Scientist: The target is a RelE/ParE family toxin of a type II toxin-antitoxin system from Alphaproteobacteria, possibly just one domain of it: MQVIFTPRALQHIENLHAYLTDQASELTADRYVGRIVAYCQRLDVFPLRGTRRDDIIPGLRIIGFEHRVNIAFIATAETVLIEGVFYGGQDYEASFREPE

The starting nanobody is: QVQLQESGGGLVQAGGSLRLSCAASGRTYLINYIGWFRKAPGKEREFVAAINWNNGNTYYADSVKGRFAFSRDNAKNTVYLQMNSLKPEDTAVYYCVAKLVSQYSNIFTDDYDYWGQGTQVTVSS

The predicted pose of the binder on its target:
């Protein structure tokens, strides 16, 4: 089973990195974003974690990271697809209703 | 944008050892796998070894298993390939390669996202 980030999720990661670089430092941003990516990479071991949100997208799950980040993902037999990474109180539901 | 810089190549006698280094820079948080391919004259590029950037699992071509070993220095974003019991058929340009988290990972094919400039390894008989 592989963990793959969508283009939207990659954009979310880049936005968070830029935000943390501005609020703290590039080193801090590298470390924190790196920990988020590493955490996502482990979701292939326990892909049924988190809260189900089939009402948004069939198969969608939301899991928290360190009480500050929500990770949206869909697990299939072959793939954990990271759909989005949302910092703080970002409205992830609105993000998934909009066209890419 | 990931940049890869290889070092550690050279000339060595058969049975000898070399250690290759690959330093990654730029957006290293996007790396899924980092690895090595090699190109000998008259041959296609061939997979040598790879390491999963996040969990440290290593993978080797059958031709190098037991002789080559991967390691990583997390503080320096650097991986090492220890090459022992070198043979003349190991002679090639060795390329450090990186595959991103956004790509389906067949680590054995040469469609990696980023390639270093290559380092020459020459094993004399």
């Amino acid at each position: 089973m592989q963990v793959i980030f969508t283009p939207r999720a990659l954009q979310h990661i880049e936005n968070l990195h830029a935000y943390l670089t501005d609020q703290a430092s590039e080193l801090t941003a590298d470390r924190y974003v790196g920990r988020i990516v590493a955490y996502c990479q482990r979701l292939d071991v326990f892909p049924l974690r988190g809260t189900r949100r089939d009402d948004i997208i069939p198969g969608l799950r939301i899991i928290g990271f360190e009480h500050r980040v929500n990770i949206a993902f869909i697990a299939t037999a072959e793939t954990v697809l990271i759909e989005g990474v949302f910092y703080g109180g970002q409205d992830y539901e609105a993000s998934f209703r909009e066209p890419e | 944008q990931v940049q890869l810089q290889e070092s550690g190549g050279g000339l060595v006698q058969a049975g000898g050892s070399l250690r290759l280094s690959c330093a990654a820079s730029g957006r290293t948080y996007l790396i899924n796998y980092i690895g090595w391919f090699r190109k000998a004259p008259g041959k296609e590029r061939e997979f040598v070894a790879a390491i999963n950037w996040n969990n440290g699992n290593t993978y080797y071509a059958d031709s190098v298993k037991g002789r080559f070993a991967f390691s990583r220095d997390n503080a320096k974003n650097t991986v090492y390939l220890q090459m022992n019991s070198l043979k003349p058929e190991d002679t090639a340009v060795y390329y450090c390669v990186a595959k991103l988290v956004s790509q389906y990972s067949n680590i054995f094919t040469d469609d990696y996202d980023y390639w270093g400039q290559g380092t020459q390894v020459t094993v004399s008989s």

Where does it sit?

Colleague: It covers a helical surface that includes the target's Leu10, Ile13, Glu14, His17, Val33 and Gln41, plus the strand from Gln2 to Phe5. CDR1 and CDR2 meet the helices, while CDR3 follows the strand. Numbering is sequential along each chain, with no antibody scheme. All structures and binding outcomes here are predictions, with no measured affinities behind them.

Scientist: Taking the best design so far as the reference each time, what do N32L in CDR1 and Y104K in CDR3 do?

Colleague: Predicted affinity rises, and this mutant becomes the reference. Leu32 only grazes the target's Gln41, much as asparagine does. Lys104 keeps the tyrosine's contact with the target's Ile4 but loses Gln2. These contacts don't explain the gain.

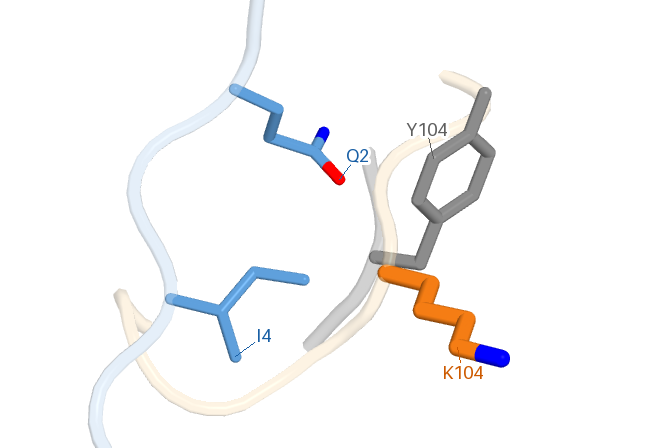
Y104K beside the target's Gln2 and Ile4, with the old side chain gray, the new one orange and target residues blue. Each close-up shows one of several predicted models, with close polar atoms joined by dashes; some don't hold up in repeat predictions, and the text doesn't count them.

Scientist: And S102N with T109N, both in CDR3?

Colleague: The pair is predicted to boost binding and is carried forward. Ser102 merely brushes the target, whereas Asn102 rests against its Ile4 and Phe5 and hydrogen-bonds to the Phe5 backbone. Position 109 makes no lasting contact either way. The binder's Val101 and Ser105 lose their strand hydrogen bonds, and Lys104 leaves Ile4. An amide suits an exposed backbone, so Asn102 is the likelier contributor.

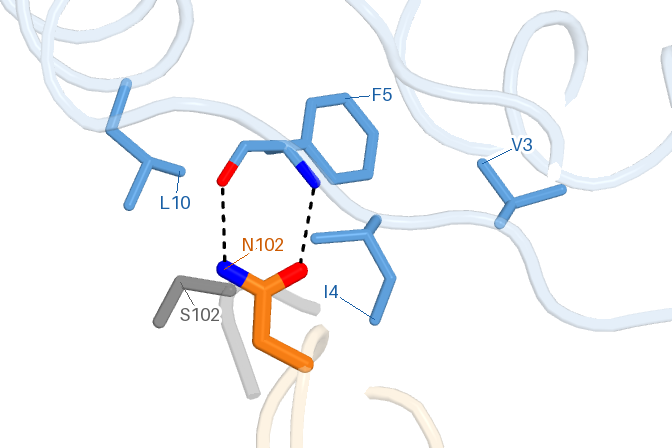
S102N with the target's Val3, Ile4, Phe5 and Leu10.

Scientist: What about N54V and G56D in CDR2, plus Q103N and N106D in CDR3?

Colleague: This mutant is predicted to bind better, so all four stay. Val54 keeps the asparagine's contacts with the target's Ala38 and Gln41 and adds Arg42, plausibly because valine suits the nonpolar portions of those side chains. The other new residues have no steady partners, and contact with the target's Ile4 passes from Asn102 to Lys104. No single mutation can take the credit.

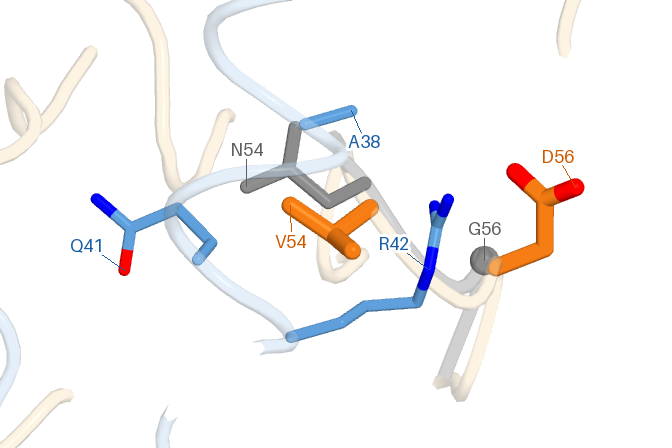
N54V and G56D with the target's Ala38, Gln41 and Arg42.

Scientist: How do Y29L in CDR1 and V101L in CDR3 fare?

Colleague: Predicted affinity falls sharply, and the reference stands. Tyr29 lies against the target's Ile13, Glu14, His17 and Val33 and hydrogen-bonds to Glu14. Leucine, shorter and without a hydroxyl, keeps only the packing on Glu14 and His17. Leu101 stays on the target's Phe5 but trades Gln41 for Val37, and the binder's Leu32 and Val54 also lose Gln41. Either mutation could be responsible.

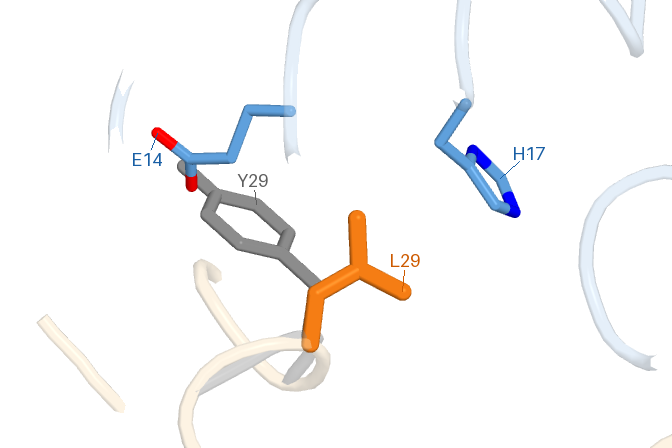
Y29L with the target's Glu14 and His17, the old binder laid onto the new pose.

Scientist: What does W53M in CDR2 do alone?

Colleague: It is predicted to boost binding and joins the reference. Neither tryptophan nor methionine touches the target consistently, so the contacts offer no explanation.

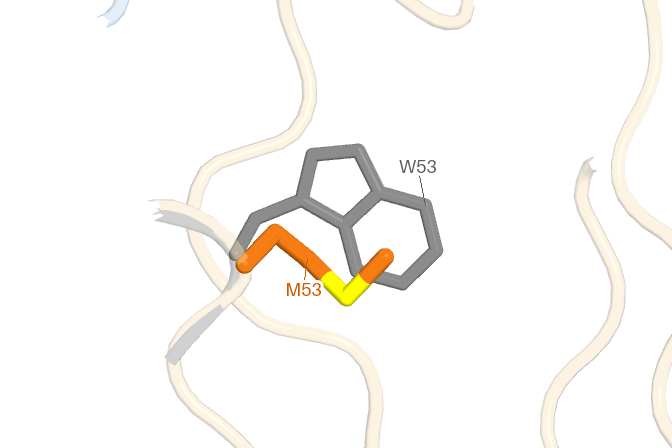
W53M, with no target residue close enough to draw.

Scientist: And Y29W with L30V, in CDR1?

Colleague: The mutant is predicted to bind much worse and is set aside. Trp29 covers the same target residues as tyrosine but lacks the hydrogen bond to Glu14. Leu30 skims the target's Leu10, Ile13 and Glu14, while the smaller valine skims only Leu10. The binder's Val54 also loses Arg42. Aromatic coverage at 29 may not be enough, though the second mutation clouds that reading.

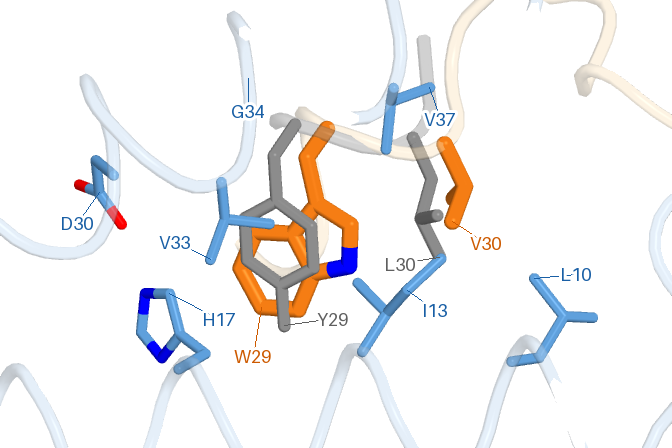
Y29W and L30V amid the target's Leu10, Ile13, His17, Val33 and Val37.

Scientist: Suppose arginines go in, with L32R and K104R?

Colleague: Predicted affinity falls, so neither is kept. Arg32 retains the leucine's packing on the target's Gln41 and adds hydrogen bonds to Gln41 and the Val3 backbone. Arg104 lies on the target's Gln2 and Ile4, as lysine does, and adds hydrogen bonds to Gln2. The added bonds leave the loss unexplained, although stripping water from charged groups may cost more than they repay.

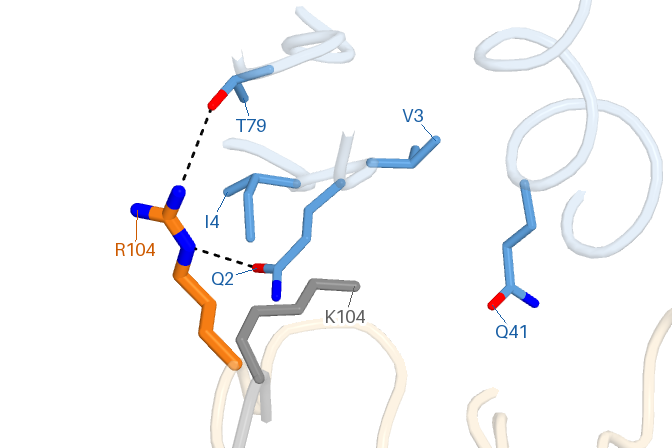
K104R with the target's Gln2, Val3, Ile4, Gln41 and Thr79.

Scientist: What happens with N102I?

Colleague: It is predicted to diminish binding greatly, and Asn102 stays. Isoleucine leaves the target's Phe5 for Pro7 and Leu10, and its side chain cannot hydrogen-bond to a backbone. Elsewhere, the binder's Tyr29, Val101 and Lys104 lose packing on Glu14, Gln41 and Gln2, respectively. This lone mutation suggests that asparagine's hold on the strand helps seat the whole interface.

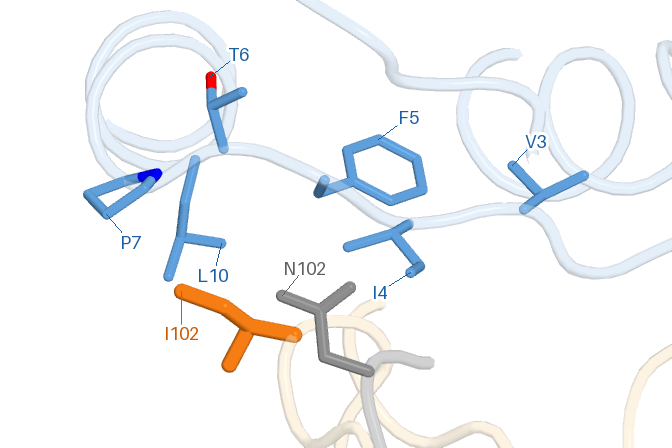
N102I beside the target's stretch from Val3 to Pro7, and Leu10.

Scientist: How about L30W with K104L?

Colleague: Predicted affinity rises, making this the reference. Where Leu30 makes only glancing contact, Trp30 settles against the target's Leu10, Ile13, Glu14 and Val37 and hydrogen-bonds to Glu14, while the binder's Tyr29 gives up Ile13. An indole offers both a broad nonpolar face and an NH donor, which suits a greasy patch beside a carboxylate. Leu104 keeps the lysine's contacts with the target's Gln2 and Ile4. Trp30 seems the likelier cause, but it isn't tested alone.

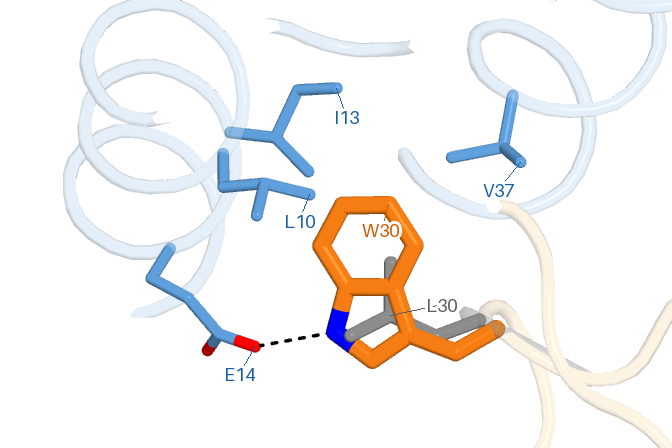
L30W with the target's Leu10, Ile13, Glu14 and Val37.

Scientist: And W30L together with N102G?

Colleague: Predicted affinity falls steeply, so the reference holds. Leu30 loses the tryptophan's close packing and its hydrogen bond to the target's Glu14. Gly102 bonds to the target's Phe5 through its own backbone but has no side chain to rest there. The binder's Val101 gains Val37 and Ser105 bonds to Gln2, apparently without making up the difference.

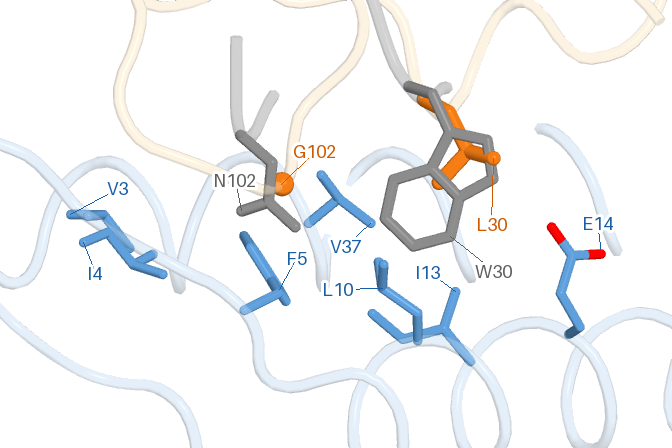
W30L and N102G with the target's Val3 to Phe5, Leu10, Ile13, Glu14 and Val37.

Scientist: What of R27Y, Y29H, V54Q and L104I, across all three loops?

Colleague: This mutant is predicted to bind far worse and is dropped. It has no reliable pose, so its contacts can't be read. The mutations replace Arg27, which forms a salt bridge with the target's Glu14, and Tyr29, which hydrogen-bonds to it, along with the packing residues Val54 and Leu104. The blame can't be apportioned.

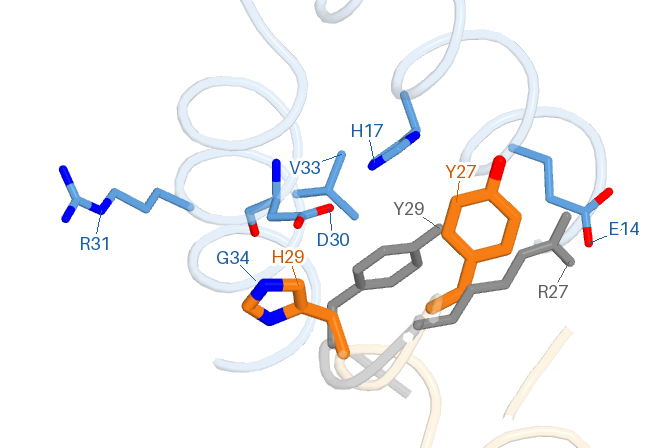
Y29H and R27Y with the target's Glu14, His17, Asp30, Arg31, Val33 and Gly34.

Scientist: And Y29H paired with N102L?

Colleague: Together they are predicted to diminish binding severely, and neither is adopted. The placement is again too uncertain to interpret. Histidine is shorter than Tyr29 and leucine lacks the amide of Asn102, so the binder may lose its grip on the target's Glu14 and Phe5 at once.

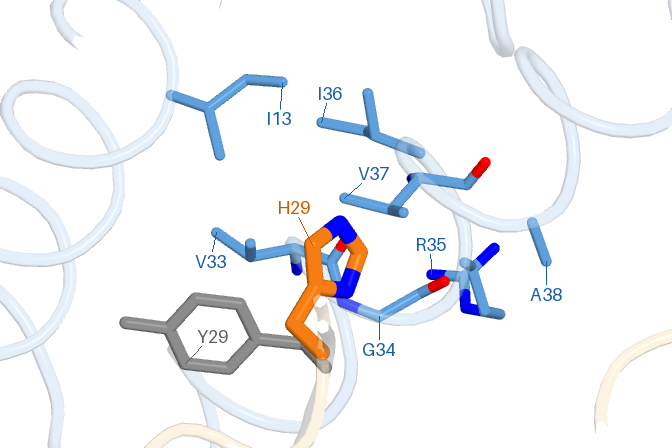
Y29H with the target's Ile13 and Val33 to Ala38, the mutant laid onto the reference's pose.

Scientist: What does Y29V do by itself?

Colleague: Predicted affinity falls a long way, and tyrosine stays. Val29 touches the target's Asp30 in place of Glu14, His17 and Val33, and the hydrogen bond to Glu14 goes. The binder's Arg27 gains a hydrogen bond to His17, while Val101 loses Gln41. This isolates position 29, where ring and hydroxyl probably both count, given that tryptophan also misses that bond.

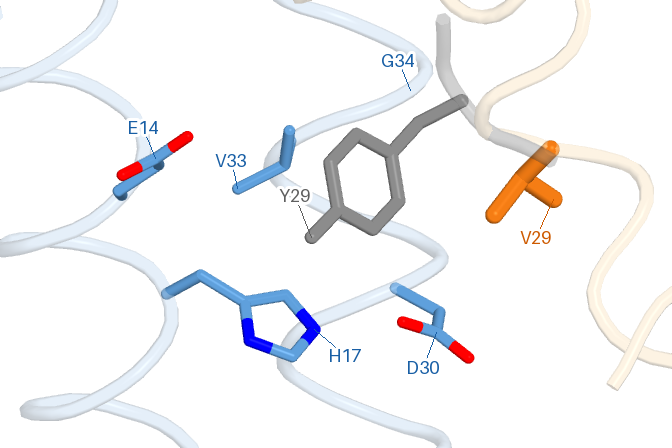
Y29V with the target's Glu14, His17, Asp30, Val33 and Gly34.

Scientist: How does the combination of W30L, L32N, V54N and N102S compare?

Colleague: It is predicted to bind much worse, leaving the reference unchanged. All four restore starting residues. Leu30 only brushes the target's Leu10 and Glu14. Asn32 hydrogen-bonds to the target's Gln41 instead of packing there, and Asn54 keeps Gln41 but loses Ala38 and Arg42. Ser102 shifts from Phe5 to Leu10, with the binder's Val101 bonding to the Phe5 backbone instead. The lost packing plausibly outweighs these replacement bonds.

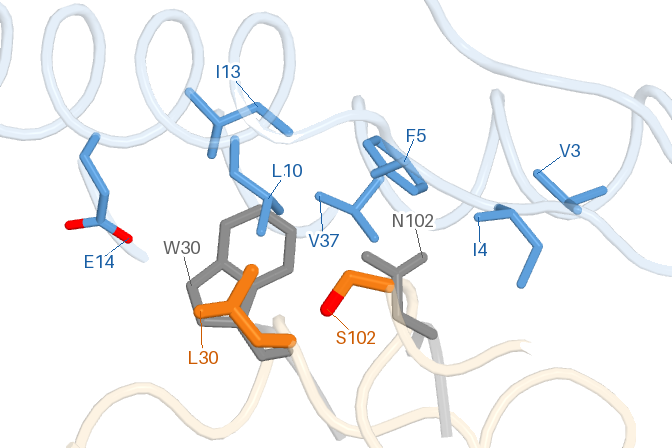
W30L and N102S with the target's Val3 to Phe5, Leu10, Ile13, Glu14 and Val37.

Scientist: And N102V alone?

Colleague: Predicted affinity falls heavily, so asparagine remains. Valine rests on the target's Leu10, giving up both the packing and the hydrogen bond at Phe5, and the binder's Tyr29 loses its packing on Glu14. As with isoleucine, nonpolar contact nearby seems a poor substitute for engaging the strand.

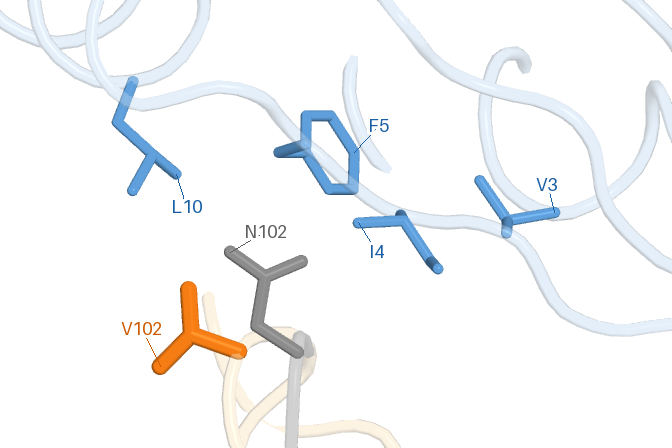
N102V with the target's Val3, Ile4, Phe5 and Leu10.

Scientist: What about R27P with L104I?

Colleague: Predicted affinity is about the same, and the reference is retained. Proline forfeits the salt bridge to the target's Glu14, and Ile104 keeps Gln2 but loses Ile4. The binder's Val54 gains a backbone hydrogen bond to Arg42, while Tyr29 loses its packing on Glu14. The salt bridge looks dispensable, unless the other changes compensate.

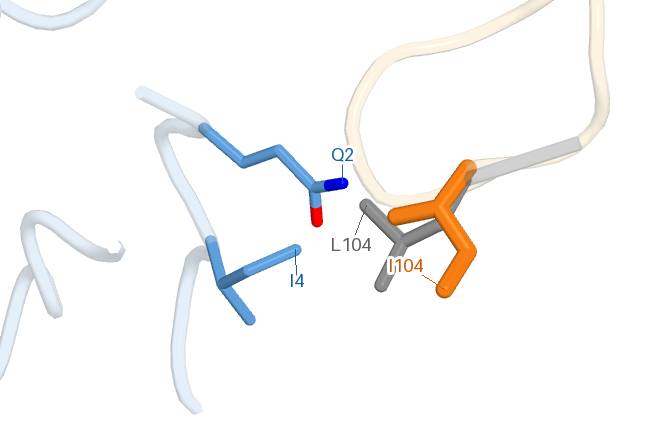
L104I with the target's Gln2 and Ile4.

Scientist: Which design comes out best overall?

Colleague: The one carrying L30W, N32L, W53M, N54V, G56D, S102N, Q103N, Y104L, N106D and T109N. Its modelled interface is confident, and it is predicted to bind far better than the start. Its sequence is: QVQLQESGGGLVQAGGSLRLSCAASGRTYWILYIGWFRKAPGKEREFVAAINMVNDNTYYADSVKGRFAFSRDNAKNTVYLQMNSLKPEDTAVYYCVAKLVNNLSDIFNDDYDYWGQGTQVTVSS

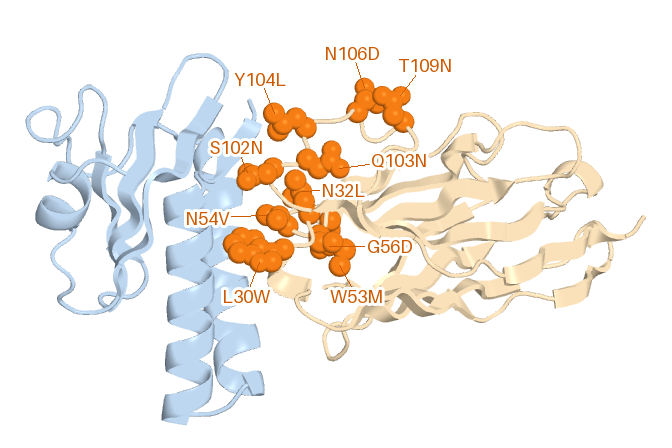
The whole final complex, target pale blue and binder pale orange, with side chains that differ from the start as orange spheres.

Scientist: So what does this target want from a binder?

Colleague: The predictions favor a hold on both the helices and the strand. In CDR1, that means tyrosine at 29 and, less certainly, tryptophan at 30, covering the target's Leu10, Ile13, His17, Val33 and Val37 while both hydrogen-bond to Glu14. In CDR3, it means asparagine at 102, resting on the target's Phe5 and bonding to its backbone.

Modest nonpolar side chains fit around these: the binder's Leu32, Val54 and Val101 near the target's Gln41, and Leu104 on Gln2 and Ile4, though none is tested alone. Positions 27 and 104 appear more tolerant. The predictions argue against shrinking 29 or 30, placing branched nonpolar residues at 102, or putting arginines at 32 and 104 together, despite the hydrogen bonds they add.